Mutating a minibinder against PTS glucose transporter subunit IIA

The starting design is a 70-residue minibinder that lays two helices against PTS glucose transporter subunit IIA from Erysipelotrichia (the target sequence may be a single domain). All structures and outcomes here are computed, so read any effect on binding as a prediction rather than a measurement.

Target: MITSPLIGEYIEINTLNDHVFSQELLGKGIAILPSEGRVYAPFDGQVVMLFHTSHAIGLVSDENIELLIHIGIDTVNLDGKCFSPKVKTGDSFKKGDLLIEFDLQGISKAGYELFTPVIVTNSDLFDIEKISKKSQLTHDDVVFYLGKKEVN

Starting design: MTIEELVALARERRARRRRGEPVPPLSASMRLITVDGRPAAEVTLNGEVYVYPNPDAAVVIVVLFLLEPQ

The two are predicted to dock like this:
Amino acid sequence: MITSPLIGEYIEINTLNDHVFSQELLGKGIAILPSEGRVYAPFDGQVVMLFHTSHAIGLVSDENIELLIHIGIDTVNLDGKCFSPKVKTGDSFKKGDLLIEFDLQGISKAGYELFTPVIVTNSDLFDIEKISKKSQLTHDDVVFYLGKKEVN
Amino acid sequence: MTIEELVALARERRARRRRGEPVPPLSASMRLITVDGRPAAEVTLNGEVYVYPNPDAAVVIVVLFLLEPQ
């Protein structure tokens, strides 16, 4: 199971302005429009890669679920401005740990959209049993219910 | 190479690693550039240069899928 890493509004990923995200080319996902500038650990696991600009983070759960969280659209161009990581690549974390703080108002004032893809990048290895579409999310809400595929 | 082809390349390389199959060597690098006043990603693959107008996706593909073989 994967909880929401952000507090905010559920957004259908197919509405996003970037077709690689919106067409789920990198895996099954949702988007979140954050109301708070915090990213929380959605499961127990490890940081696979904190992007040098800290606008995106790749995680792996103890159960081998790989998750990409990409804060906003085009936000790589902020070159790290507005992002304050609390972890680094290779760190272990527990569900609910704070991973990244970001300046929600600063990003918006700079002219960037805050829609945040949350993508299971190895979703082809799992059965997505349910995706919760609760309109307002907290970091305690489960958003993905996953089962492992049977080996043939 | 289109962004779709870049994704396909990255996913196939990852699938080969999962199967324990050899993955051909790939020299990959990337930098952020500006084209006509708009952000873009310049990706170099085995010496060939490609420019992508969607830098978020290109950065994710290169950093997470092509450069980090976990």

The binder's second helix sets V59, V60 and V63 on a hydrophobic patch formed by target L26, M49, F51, L68 and V76, while its D56 hydrogen bonds to target H70 and the backbone of D74. Along the first helix, I3 and V7 cover target V20, L25 and L26, and R14 and R18 form salt bridges with target E66 and D124. Each design below is made from the current lead, initially this one, and compared with it.

1. N54I scores below the current lead. Binder N54 sits in a loop and only grazes target D18, H19 and V20. With isoleucine there, the complex cannot be modeled reliably. A branched hydrophobic group may suit this partly polar edge poorly, though such light contacts explain little.

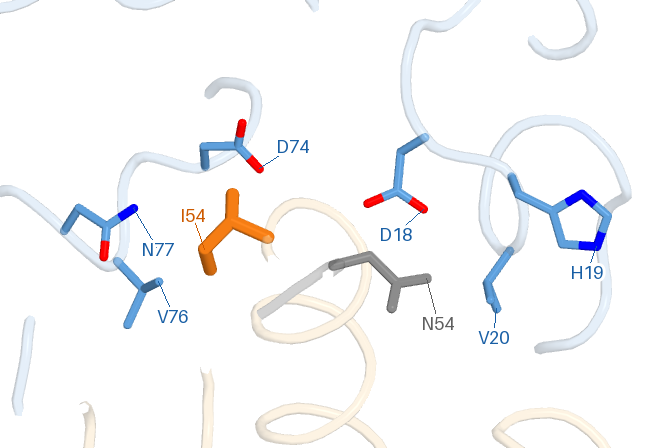
N54I near target D18, H19 and V20, with the old side chain in gray, the new one in orange and target residues in blue. These views use one predicted model apiece and draw its polar contacts as dashes; some don't hold up in repeat predictions, and the text doesn't count them.

2. With R14W, the design falls far below the lead. The first-helix arginine pairs with target E66, whereas the tryptophan version has no dependable placement. Either the missing charge or the large, rigid ring could be responsible.

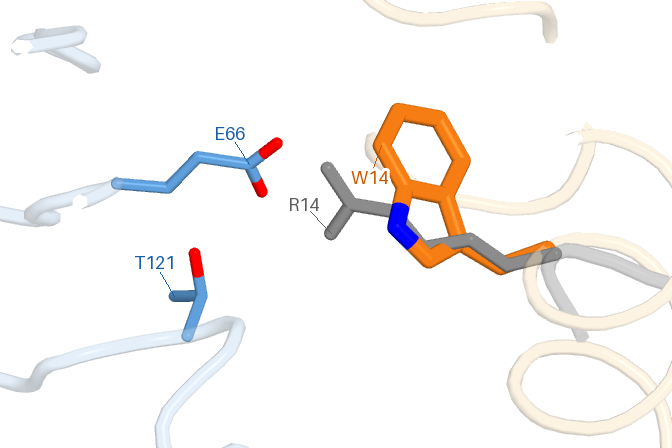
R14W beside target E66 and T121, with the variant laid onto the earlier design's pose.

3. R11A scores about level with the lead. This first-helix arginine only skims target L25, L26, G27, T121 and D124. Alanine makes no lasting contact, and binder V7 loses touch with target L26. The long side chain apparently contributes little at this stage.

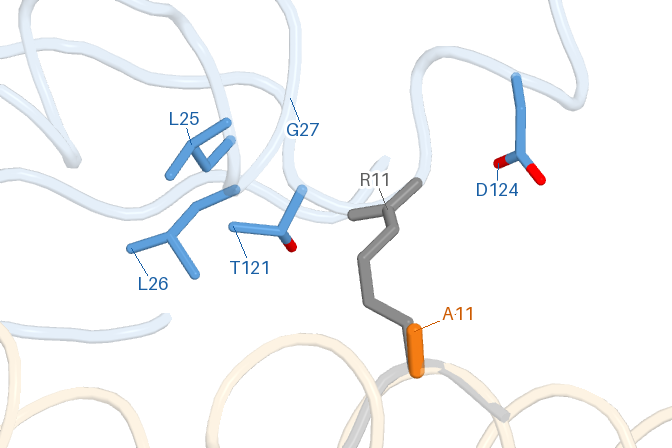
R11A with target L25, L26, G27, T121 and D124.

4. The pair I3H and D56T scores below the lead. Binder I3 offers a hydrophobic surface to target V20, and D56 hydrogen bonds to target H70 and the D74 backbone. Histidine is more polar than isoleucine, and threonine lacks the carboxylate, so either could hurt. The new placement is too uncertain to say more.

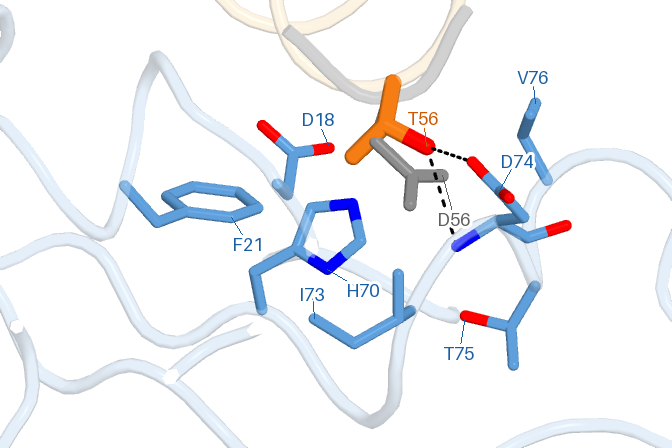
D56T among target D18, H70, I73 and D74.

5. L32V leaves the score essentially unchanged. On the binder's first strand, leucine and valine both rest against target V76, so a shorter hydrophobic side chain seems sufficient.

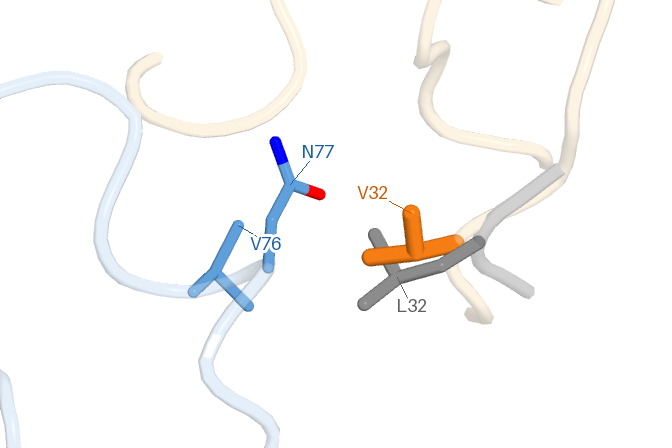
L32V next to target V76 and N77.

6. D56K comes in below the lead, with no trustworthy model of the complex. Reversing the charge looks attractive because binder D56 lies near the acidic target residues D18 and D74. But aspartate can accept hydrogen bonds from target H70 and the D74 backbone, and lysine's ammonium group cannot. Those bonds probably outweigh the repulsion.

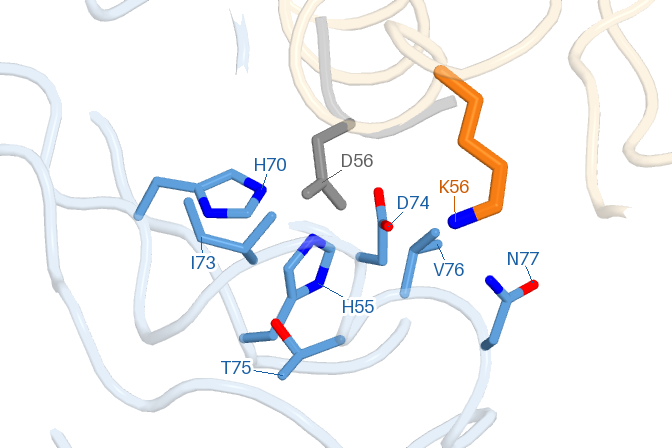
D56K with target H55, H70, I73 and D74.

7. For R14S, the score is about the same as the lead's. Serine gives up the salt bridge to target E66 and finds no regular partner, while binder P55 slips off target V76. The bridge therefore looks dispensable, which points to bulk or shape as tryptophan's problem in design 2.

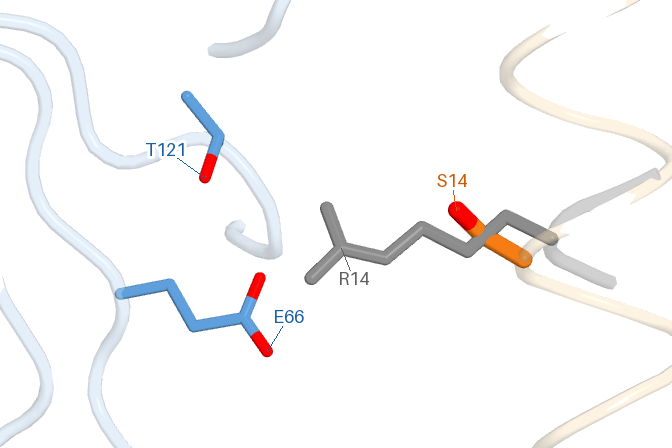
R14S beside target E66 and T121.

8. R18M also scores roughly even with the lead. Binder R18, in the first helix, pairs with target D124 and leans on L125. Methionine keeps only the L125 contact, suggesting that a long, flexible chain does enough without the charge.

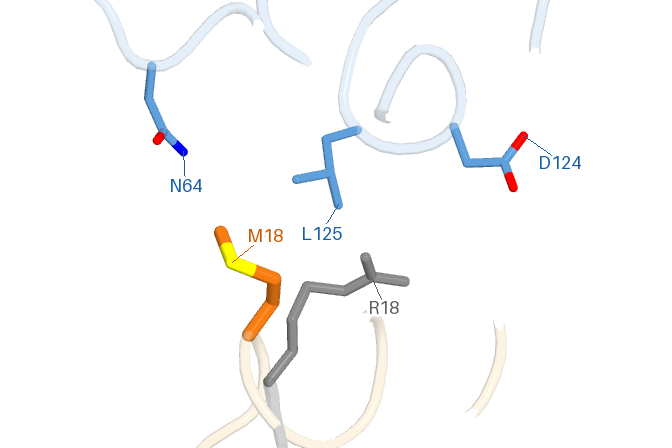
R18M near target N64, D124 and L125.

9. P39Q makes no real difference to the score. Proline on the binder's second strand touches target N77, and glutamine keeps that contact while adding a hydrogen bond. Binder V59 loses its contact with target V76, however, which may offset any gain.

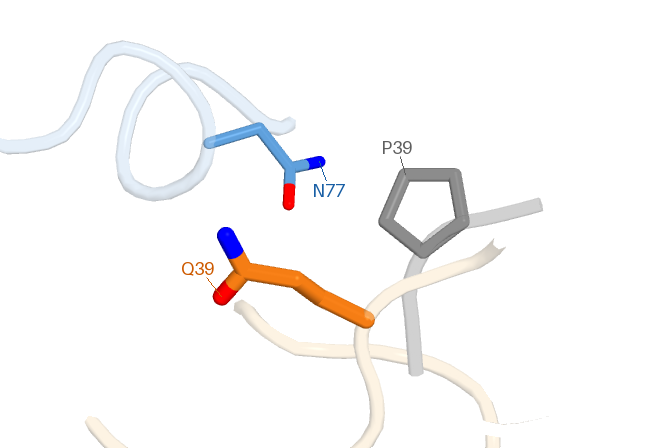
P39Q beside target N77.

10. L32M scores on a par with the lead. Methionine meets target V76 as leucine does, although binder P55 no longer reaches that residue. Together with design 5, this suggests that position 32 tolerates hydrophobic side chains of different shapes.

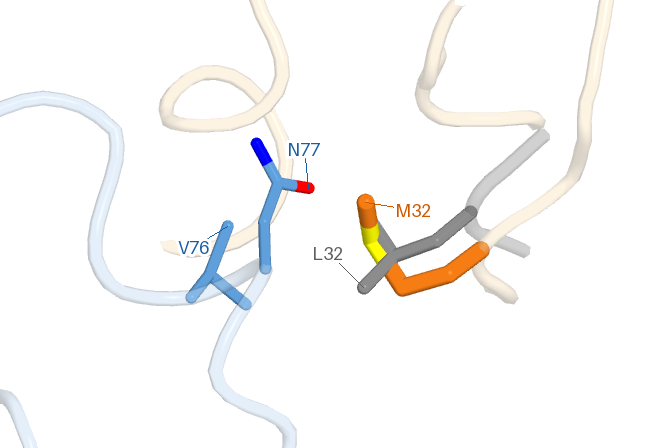
L32M next to target V76 and N77.

11. V59E scores above the lead and takes its place. The second-helix valine lies against target F51 and V76. Glutamate keeps both contacts and adds a hydrogen bond to target H55. The likely advantage is that its methylene groups still cover the hydrophobic patch while its carboxylate reaches a polar partner at the rim.

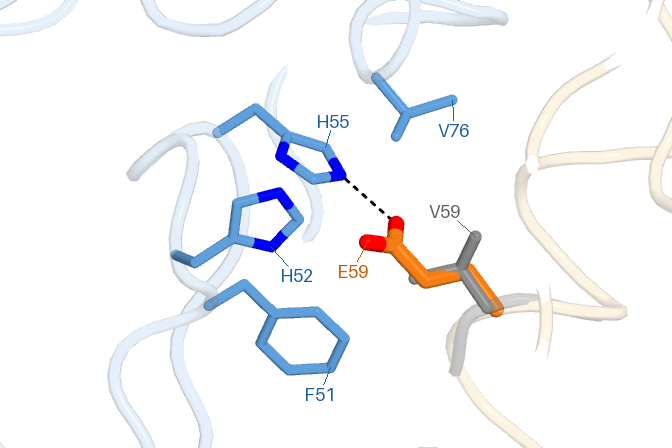
V59E among target F51, H52, H55 and V76.

12. Together, P55W and F65Q score far below the lead, which now carries E59. In that lead, binder P55 only brushes target D74, V76 and N77, while F65, further along the second helix, contacts target L26 and T121. The double mutant cannot be placed with confidence. Tryptophan might crowd the site, or glutamine might be a poor substitute for the aromatic ring; the effects cannot be separated.

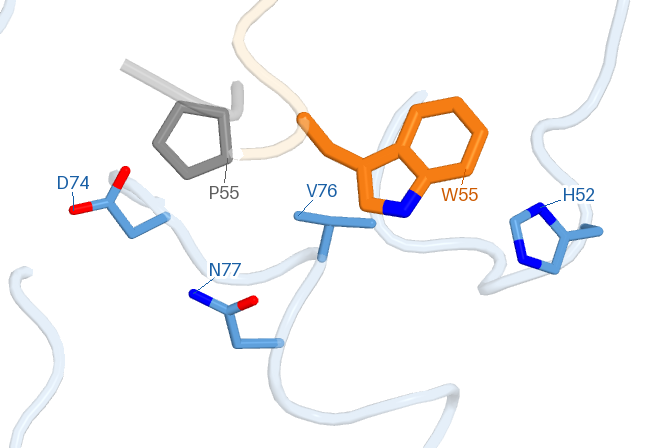
P55W with target H52, D74, V76 and N77.

13. P55I scores far above the lead and is carried forward. Where proline makes only glancing contact, isoleucine settles against target D74 and V76. Binder I61 also gains contact with target L26, while D56 keeps its hydrogen bond to the target's D74 backbone but nestles less closely against that residue. A medium-sized hydrophobic side chain plausibly fills space that proline leaves open.

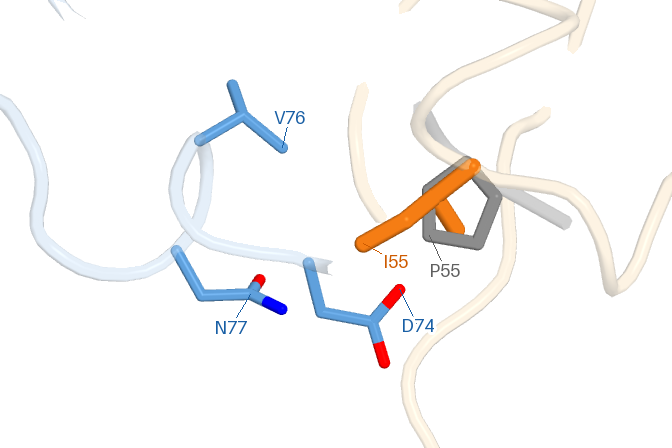
P55I with target D74, V76 and N77.

14. Combining D56R and F65L puts the design far below the lead. Binder D56 sits against target F21, H70 and I73, bonding to H70 and the D74 backbone. Arginine instead forms salt bridges with target D18 and D74 and bonds to the N17 backbone, while leucine loses F65's contacts with target L26 and T121. The binder shifts: E59 now bonds to target H70, and V60 and V63 find additional contacts, but I3 and E4 leave target V20 and H19. Either mutation may be responsible, though design 6 also argues against a positive charge at 56.

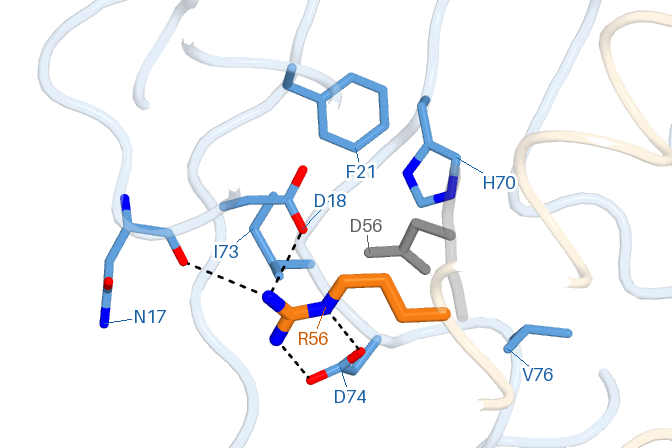
D56R among target N17, D18, H70 and D74.

15. R18H scores below the lead. Histidine keeps the contact with target L125 but loses the salt bridge to D124. Methionine loses that bridge too, without penalty in an earlier lead, so the short, rigid ring may be the more likely cause.

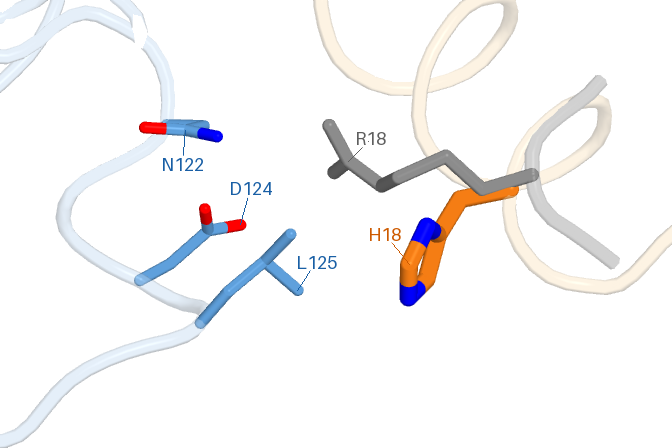
R18H near target N122, D124 and L125.

16. A57D drops the score far below the lead's. Like alanine, the second-helix aspartate touches target V20, but it also brings a negative charge close to target D18. Some neighboring contacts are gained, while binder E4, R11 and L32 lose interactions with target H19, D124 and V76, respectively. Repulsion, plus the cost of holding a charge against a hydrophobic residue, is a reasonable explanation.

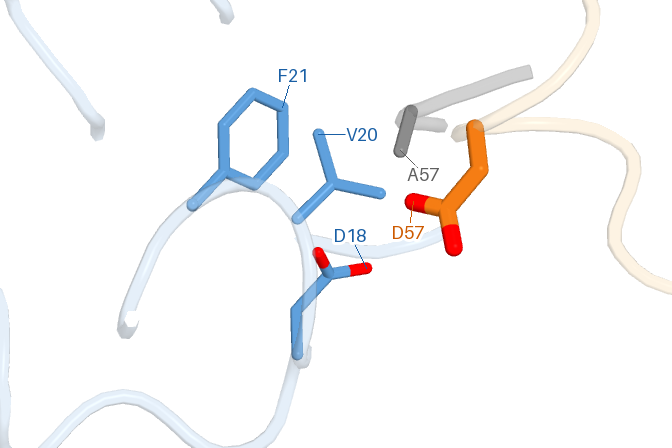
A57D with target D18, V20 and F21.

17. V7Y lands far below the lead. Tyrosine retains valine's contacts with target L25 and L26 and adds a hydrogen bond to the L25 backbone. Elsewhere, binder N54 loses its hold on target D18, a hydrogen bond included, E4 loosens against target H19, and D56 comes near D18's like charge. The larger ring seems to disturb the surrounding fit by more than its new bond repays.

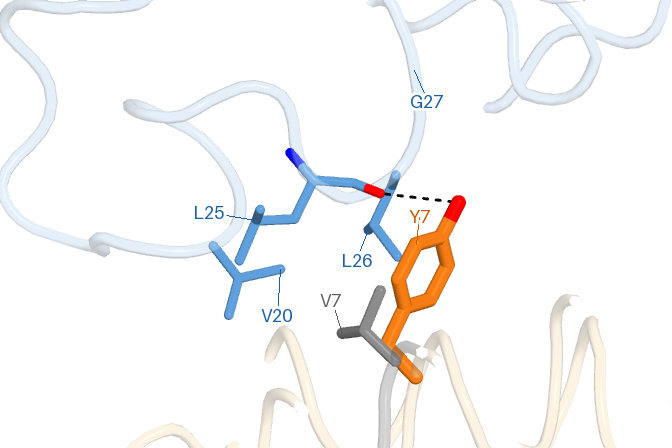
V7Y with target V20, L25, L26 and G27.

18. R11Q with S27P scores above the lead and replaces it. By now binder R11 forms a salt bridge with target D124, which glutamine trades for a hydrogen bond to the target's L25 backbone. Loop position 27 makes no lasting target contact as serine or proline, though proline might stiffen the loop. Binder L64 gains contacts with target F51 and G58, and L67 with M49, while I61 leaves target L26. Neither mutation is tested alone, so the credit belongs to the pair.

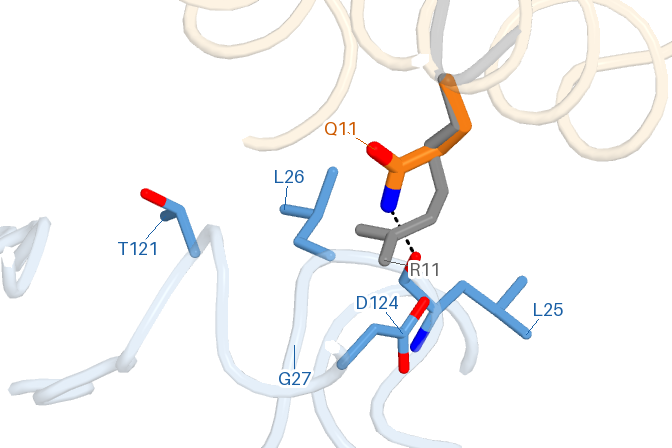
R11Q with target L25, L26, G27, T121 and D124.

Design 18 is the best overall. It carries R11Q, S27P, P55I and V59E, scores far above the starting design, and has a confidently predicted interface.

Final design: MTIEELVALAQERRARRRRGEPVPPLPASMRLITVDGRPAAEVTLNGEVYVYPNIDAAEVIVVLFLLEPQ

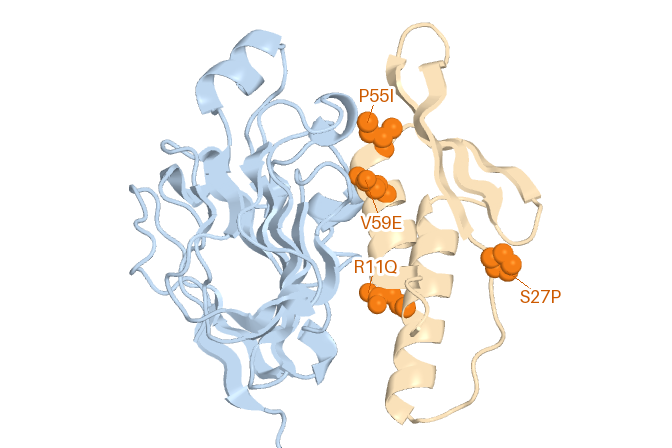
The final complex, with the target in pale blue, the binder in pale orange and side chains that differ from the start as orange spheres.

For this target, the predictions favor an interface centered on the binder's second helix. They favor a medium-sized hydrophobic residue at 55 against target D74 and V76, aspartate at 56 for target H70 and the D74 backbone, a small uncharged residue at 57 against target V20, and glutamate at 59 to cover target F51 and reach H55. Binder V60, V63, L64, F65 and L67 complete the modeled hydrophobic surface over target L26, M49, F51 and L68, though none is tested on its own.

Around that core, the predictions favor a compact valine at binder position 7, asparagine over isoleucine at 54, and glutamine at 11 in company with proline at 27. Positions 32 and 39 tolerate the substitutions tried, and the salt bridges from 14 and 18 appear optional. Avoid large aromatic rings at 7 and 14, histidine at 18, a positive charge at 56 and a negative one at 57. An added hydrogen bond or salt bridge is not enough by itself: the predicted gains come when new contacts leave the surrounding fit largely intact.